User: The target is the hydrolase TatD from Parcubacteria group bacterium CG23_combo_of_CG06-09_8_20_14_all_35_6.

Target sequence: MRGVIHCFTGNIEQAREYLDLGLYLGFNGIIFKNIQGINWQEIILKAPLDRILIETDSPYLTPPMAGVARNEPIFVKYVAQEIAKIKKLSYEEVTVQTTKNAQVLFNI

Starting nanobody, numbered sequentially: QVQLVESGGGLVQAEGSLRLSCLVSGDTIRHNILGWYRQAPGKQREFVARIIGTDYREYADSVRGRFTISKDNSKKTLYLQMGSLQPEDTAVYYCRLDTFYDYWGQGTQVTVSS

Structure prediction before any mutation:
């Protein structure tokens, strides 16, 4: 099975089940929201980088540091920076790999 | 799919050195959390060292300054250089790939004689 779970909001067990199905995990600005039962740092730290997509998200998921609801390219940058911080990787490593993931998944 | 195979354990005298290796098959080790844990007889498995991402390293206080964790991405191999070994370091040492699946090796025995 090929596909993506958009705006993944689940625990590690759910992530494992989706990966077993051959799905990618999509992350957007939701990772900046406090959601009971979800440890974003642990999820992102353990998620295989080659199965992660960084998504252009809906405006209502604006990261707190952005200040303005609309600039989705800026939000992608903030999401990539947070993933890089958690995984102890460079921003460039994250953006290069997640771009490759999208190219593989979408044949582009 | 993923298999972890430790090697390099053995019997060594106190103050001696050993280098453990862990070969990871079936996955890349470049972007992952890789670590070493150990279990002495009658004790719970305990953290020894891990490497996160490119080169971020953490050590248990009991081994800091004596042990060095490293990896070689091209050989898909994790290493633990153990120096100034003491009898208290005697344990089975396990390699771990800490992902959603949480893979462990079968372990390698390290015995430090006084």
């Amino acid at each position: 099975m090929r596909g993506v779970i958009h705006c993944f909001t689940g625990n590690i067990e759910q992530a494992r089940e989706y990966l077993d199905l051959g799905l990618y995990l999509g992350f957007n600005g939701i990772i900046f929201k406090n959601i009971q039962g979800i440890n974003w740092q642990e999820i992102i730290l353990k998620a295989p980088l080659d199965r992660i997509l960084i998504e252009t998200d809906s405006p209502y998921l604006t990261p707190p540091m952005a200040g303005v609801a609309r600039n989705e390219p800026i939000f992608v940058k903030y999401v990539a920076q947070e993933i890089a911080k958690i995984k102890k990787l460079s921003y460039e490593e994250v953006t290069v790999q997640t771009t490759k993931n999208a190219q593989v998944l979408f044949n582009i | 799919q993923v298999q972890l195979v430790e090697s390099g354990g053995g019997l060594v005298q106190a103050e001696g050195s050993l280098r453990l290796s862990c070969l990871v098959s079936g996955d890349t080790i470049r972007h992952n959390i890789l670590g070493w844990y150990r279990q002495a007889p009658g004790k719970q498995r305990e953290f020894v060292a891990r490497i996160i991402g490119t080169d971020y390293r953490e050590y248990a206080d009991s081994v800091r300054g004596r042990f060095t964790i490293s990896k070689d991405n091209s050989k898909k191999t994790l290493y633990l250089q153990m120096g100034s070994l003491q009898p208290e370091d005697t344990a089975v040492y396990y390699c771990r790939l800490d992902t959603f699946y949480d893979y462990w090796g079968q372990g390698t025995q390290v015995t430090v004689s006084s």

Model: All structures and binding outcomes here are predictions, with no measurements behind them.

User: Does H31Y/F100T hurt predicted binding?

Model: No, it is essentially unchanged, so the start remains the incumbent. Binder position 31 shifts from target L49 and L89 to P48. T100 gives up phenylalanine's contacts with target A15, I43, A47 and P48, but it and binder T99 hydrogen-bond to the target's K46 backbone, which may compensate.

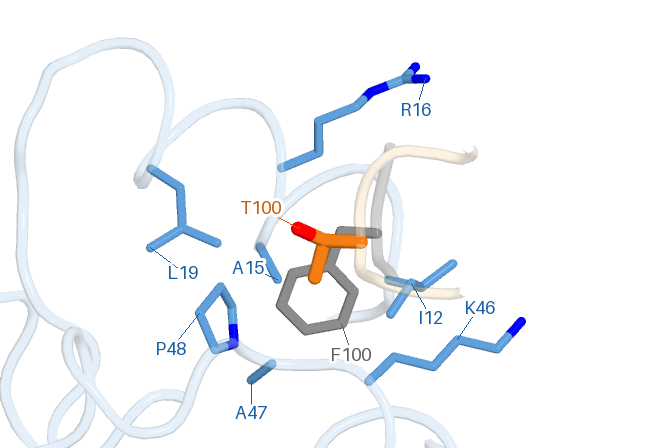
F100T near target I12, L19 and K46, with the old side chain gray, the new one orange and target residues blue. In every panel, a dashed line is a polar contact in that particular model; the text follows the consensus of the predictions, so the two can differ.

User: Classify the predicted effect of H31G/I52V on binding as increased, decreased or unchanged.

Model: Unchanged, and neither mutation is kept. Glycine trades histidine's contacts with target L49 and L89 for a backbone hydrogen bond to target K87. The smaller V52 still reaches target K88.

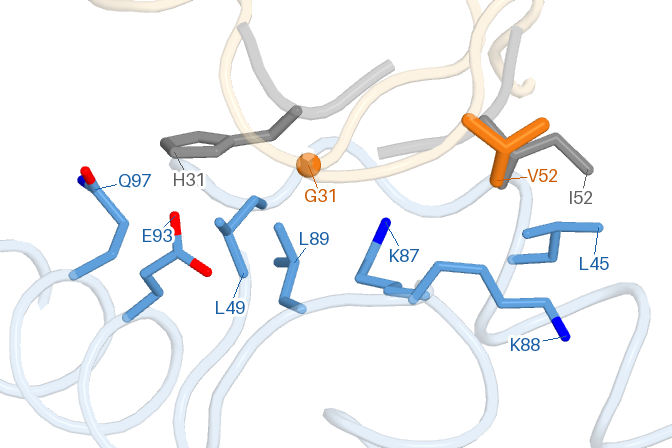
H31G/I52V with target L49, K87, K88 and L89.

User: Tell me whether T54Y/Y56W/Y101F gains or loses predicted affinity.

Model: It loses a great deal, and no reliable complex emerges. In the incumbent, T54 hydrogen-bonds to target K88 and E93, Y56 rests against K88, and Y101 hydrogen-bonds to target R16 and D20. Crowding near K88 or losing Y101's hydroxyl could be responsible.

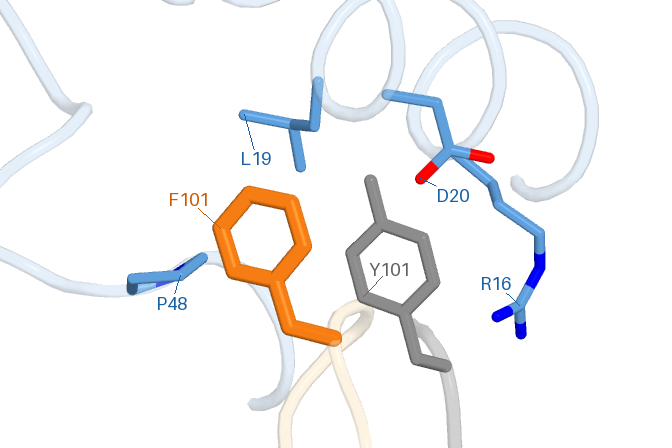
Y101F with target R16, L19 and D20.

User: Does H31M/I33R/Y101M weaken or strengthen the modelled grip?

Model: It weakens it sharply, leaving no trustworthy placement. Arginine puts a charge where I33 meets the target's hydrophobic L45, and M101 cannot reproduce tyrosine's hydrogen bond to target D20. H31's contacts with target L49 and L89 are also at stake.

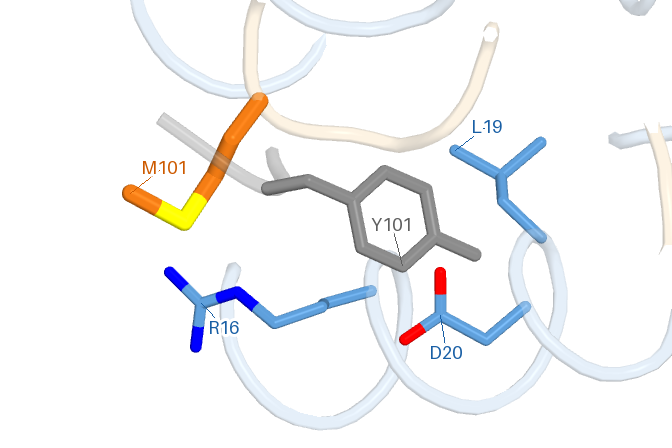
Y101M with target R16, L19 and D20.

User: Is T54R/Y56R/Y101F expected to hurt binding?

Model: Yes, severely, and the binding geometry is uncertain. Two arginines replace residues touching target K88, where they could be repelled. This candidate also removes the hydroxyl facing target D20, so charge cannot take sole blame.

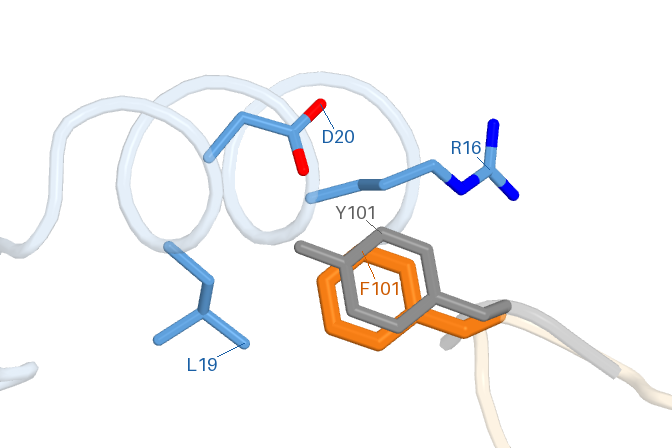
Y101F, overlaid on the earlier design's pose, with target R16, L19 and D20.

User: How would you classify predicted binding with G53E/D98E?

Model: Unchanged, so the incumbent stays. Where G53 only grazes the target, E53 lies against K87 and L89 and forms a salt bridge with K87. However, E98 loses aspartate's salt bridge to target K46, and binder T54 loses its hydrogen bonds. These changes plausibly cancel.

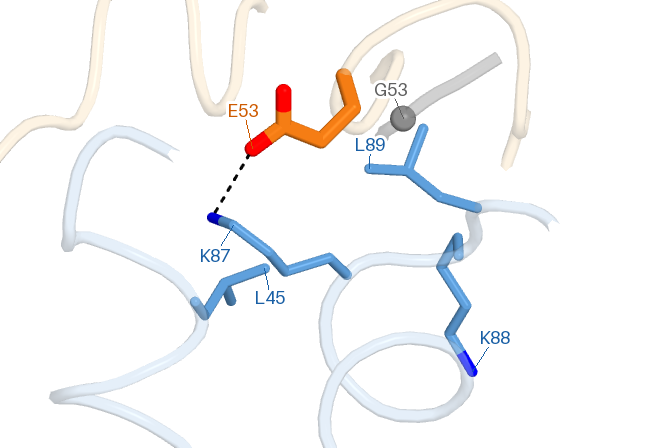
G53E with target K87, K88 and L89.

User: Does Y56F/Y101W gain or lose predicted affinity?

Model: Neither, and it is set aside. F56 meets target K88 just as tyrosine does. W101 trades target R16 for P48 while keeping L19 and a hydrogen bond to D20. Tryptophan, like tyrosine, is an aromatic hydrogen-bond donor, which may explain the tolerance.

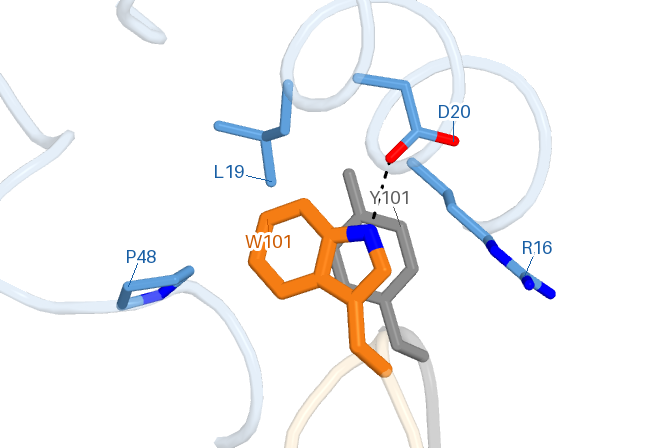
Y101W with target L19, D20 and P48.

User: Does I33V/Y56F weaken or strengthen the predicted grip?

Model: It strengthens it, and this candidate becomes the incumbent. V33 still touches target L45, and F56 still touches target K88. Both side chains are slightly trimmed, but the unchanged contacts do not explain the gain.

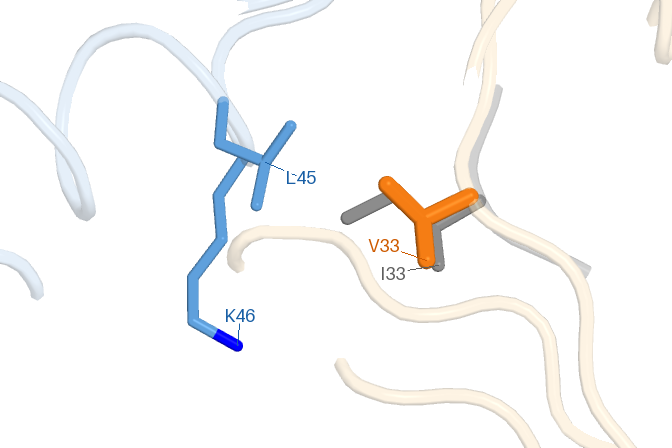
I33V with target L45 and K46.

User: Does H31Y/N32Y/V33Q hurt computed binding?

Model: No, it helps greatly, and all three mutations carry forward. Position 31 leaves target L89, keeps L49, adds P48, and hydrogen-bonds to D50 and, through backbone, K87. Y32 also covers P48, whereas asparagine has no stable partner. Q33 largely lets go of target L45.

Elsewhere in the binder's CDR1 loop, R30 gains a salt bridge to target E93, and D27 no longer sits near the like-charged target D50. Aromatic rings suit proline, and the loop seems better matched electrostatically, though no single mutation can be credited.

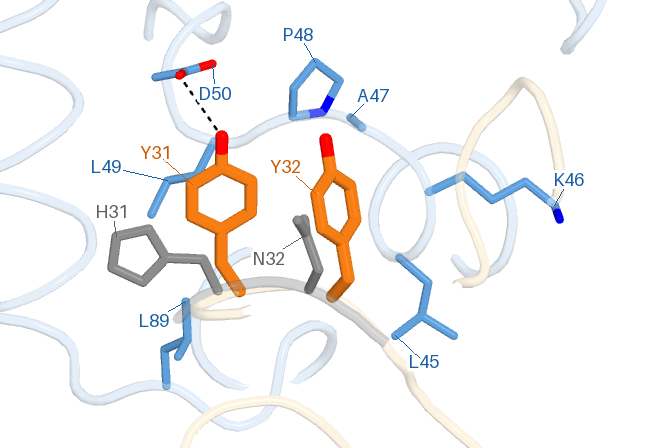
H31Y/N32Y with target P48, L49 and D50.

User: Classify the predicted effect of I52Y/G53L on binding.

Model: Greatly decreased, with no dependable complex. In the incumbent, I52 lies against target K88 and G53 skims K87 through L89. Enlarging both may overcrowd this spot, although the earlier E53 suggests that position 53 can take a side chain.

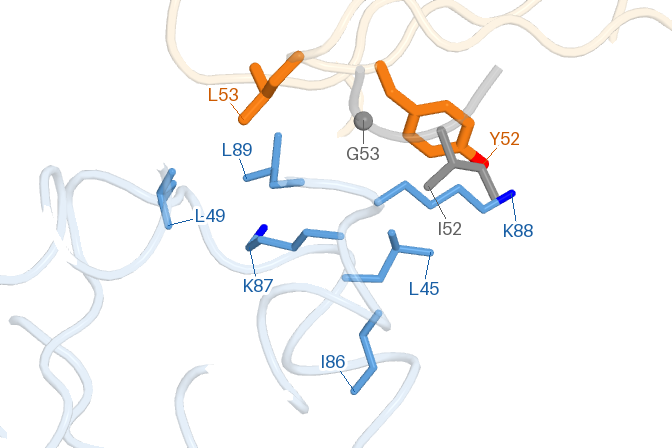
I52Y/G53L with target K87, K88 and L89.

User: Tell me whether Y32W/D98E/Y101K is expected to gain or lose affinity.

Model: It loses heavily. W32 keeps target P48, but E98 loses the salt bridge to target K46. K101 forms one with target D20, yet gives up tyrosine's contact with R16. Binder Y31 and F100 also lose backbone hydrogen bonds, so the new charge pair apparently cannot cover the losses.

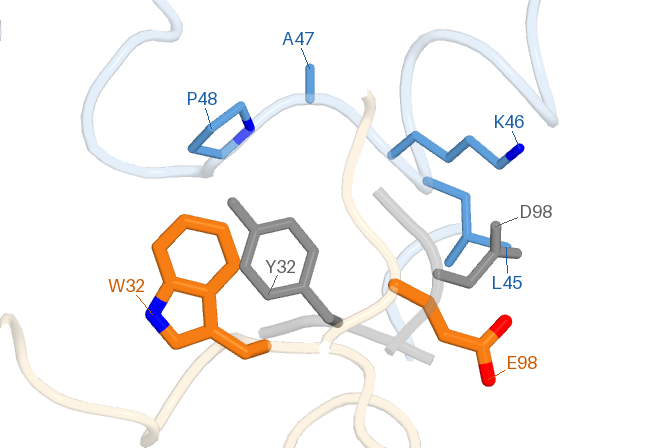
Y32W/D98E with target K46 and P48.

User: Does F100G/Y101F loosen or tighten the modelled grip?

Model: It loosens it drastically, and the binder cannot be placed reliably. The incumbent's F100 nestles among target I12, A15, L19, L25, I43, K46, A47 and P48. Glycine would leave that largely hydrophobic pocket empty, while F101 lacks the hydroxyl for target D20.

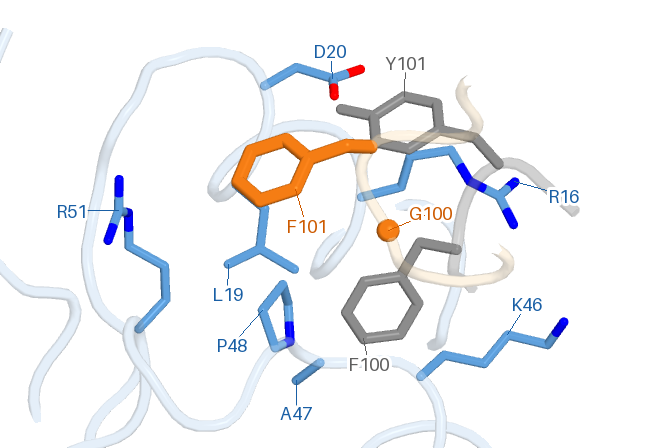
F100G/Y101F with target L19, D20 and P48.

User: Does Y31V/T54N/F100Y hurt predicted binding?

Model: Yes, badly. V31 finds target Q97 and the L49 backbone but loses the hydrogen bonds to D50 and K87. N54 keeps its backbone bond to target K88 and adds a bond to E93. Y100 contacts only target R16 and L19, suggesting that the pocket resists a hydroxyl. Binder R30 and Y101 also lose their bonds to target E93 and D20.

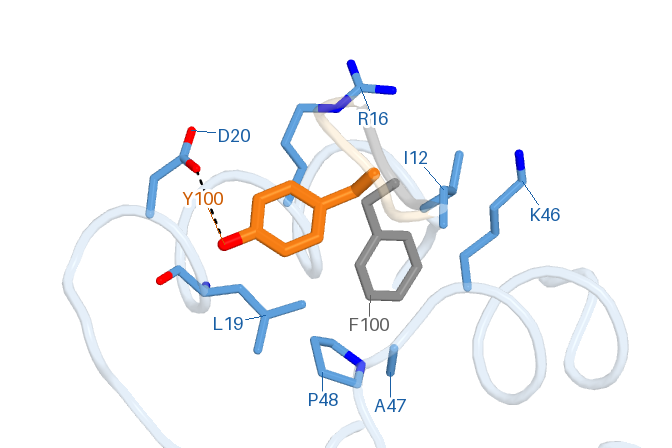
F100Y with target I12, R16 and L19.

User: Is predicted binding increased, decreased or unchanged with D98P/T99S/Y101D?

Model: Steeply decreased, with no credible geometry. Proline cannot form D98's salt bridge to target K46, and D101 would put a negative charge beside target D20. Binder T99 only brushes K46, so serine is a less obvious suspect.

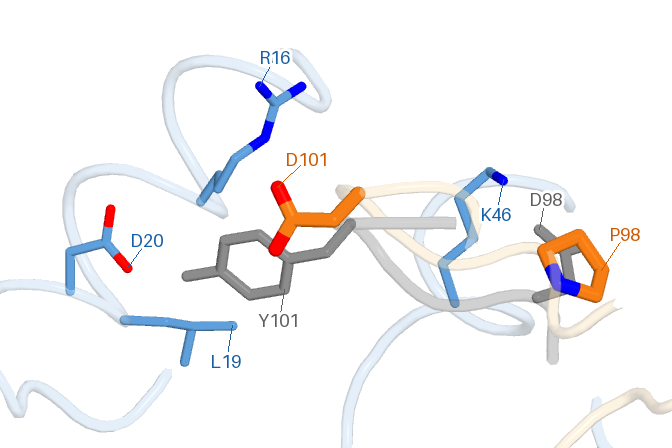
D98P/Y101D, overlaid on the earlier design's pose, with target D20 and K46.

User: Does R30S/Y32G/F100Y gain or lose computed affinity?

Model: It loses substantially. S30 forfeits arginine's bonds to target E93 and Q97, and G32 leaves target P48. Y100 reaches target I12, R16 and L19 but misses the rest of the pocket, again hinting at a poor fit for the hydroxyl.

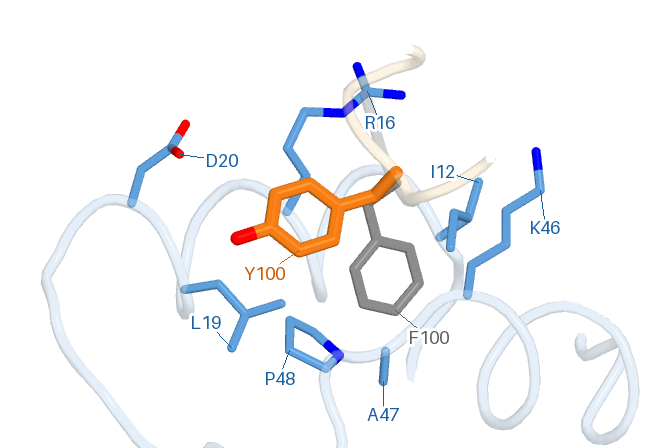
F100Y with target I12, R16, L19 and P48.

User: Would D98Y/T99E/Y101D weaken or strengthen the predicted grip?

Model: Weaken it greatly, with no convincing complex. Y98 removes the charge paired with target K46, and D101 again risks repelling target D20. An acid at 99, which previously just skirts K46, does not rescue the combination.

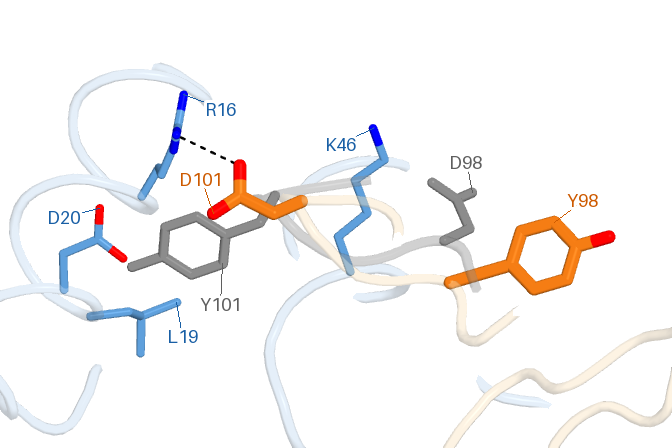
D98Y/Y101D with target D20 and K46.

User: Is Y31F/R96N/T99D predicted to hurt binding?

Model: Yes, considerably. F31 touches target L49, L89 and Q97 but loses P48 and the hydrogen bonds to D50 and K87. N96 removes a positive charge near target K46, which should be welcome, and D99 remains marginal there. The missing hydroxyl at 31 is a plausible cause, though it is not isolated.

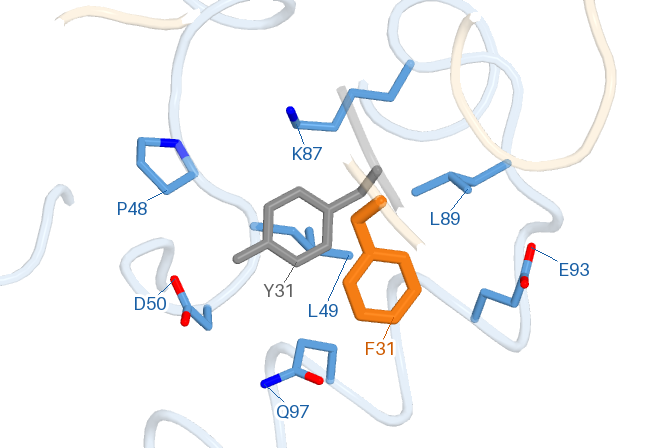
Y31F with target P48, L49, D50 and L89.

User: Classify the expected effect of R30N/D98E/T99K on binding.

Model: Much decreased. Neutral, shorter N30 loses target E93 and Q97. E98 again loses the salt bridge to target K46, and K99 only grazes K46 and P48. Since D98E is tolerated alongside G53E in the starting design, the damage may well involve the other mutations.

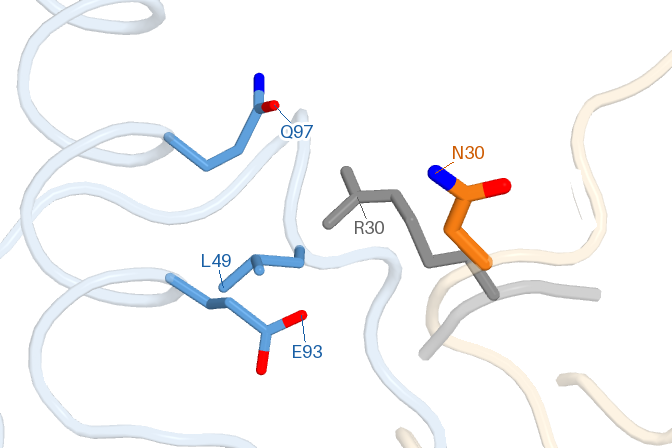
R30N with target L49, E93 and Q97.

User: Which design is best overall, and what does this target want?

Model: The best carries H31Y/N32Y/I33Q/Y56F, with a confidently modelled interface and far better predicted binding than the start.

Final sequence: QVQLVESGGGLVQAEGSLRLSCLVSGDTIRYYQLGWYRQAPGKQREFVARIIGTDFREYADSVRGRFTISKDNSKKTLYLQMGSLQPEDTAVYYCRLDTFYDYWGQGTQVTVSS

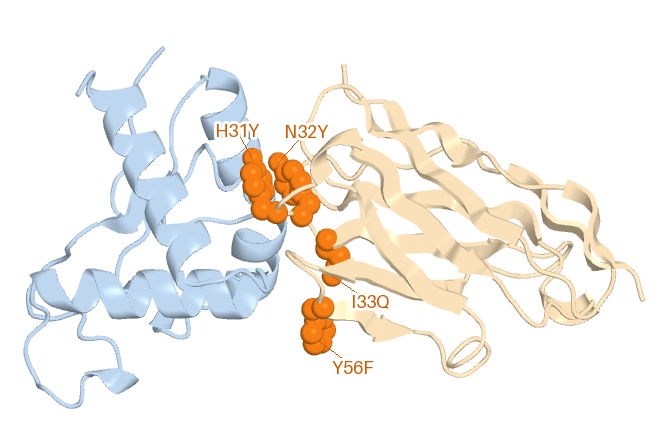
The final complex, with the target pale blue, the binder pale orange and side chains that differ from the start as orange spheres.

The predictions favor phenylalanine at binder position 100, filling the pocket around target I12, L19 and I43, although threonine is tolerated alongside H31Y. Position 101 suits an aromatic donor, tyrosine or tryptophan, for target D20, and aspartate at 98 pairs with target K46.

In CDR1, they favor R30 for target E93 and Q97, Y31 for target L49 and D50, and Y32 over target P48. Around target K88, they favor a compact hydrophobic residue at 52, a backbone hydrogen bond from 54 and phenylalanine at 56.

The changes to avoid, all judged from combined mutations, are glycine or tyrosine at 100, anything but an aromatic donor at 101, losing R30 or Y31's hydroxyl from the improved CDR1, and extra bulk or positive charge around target K88.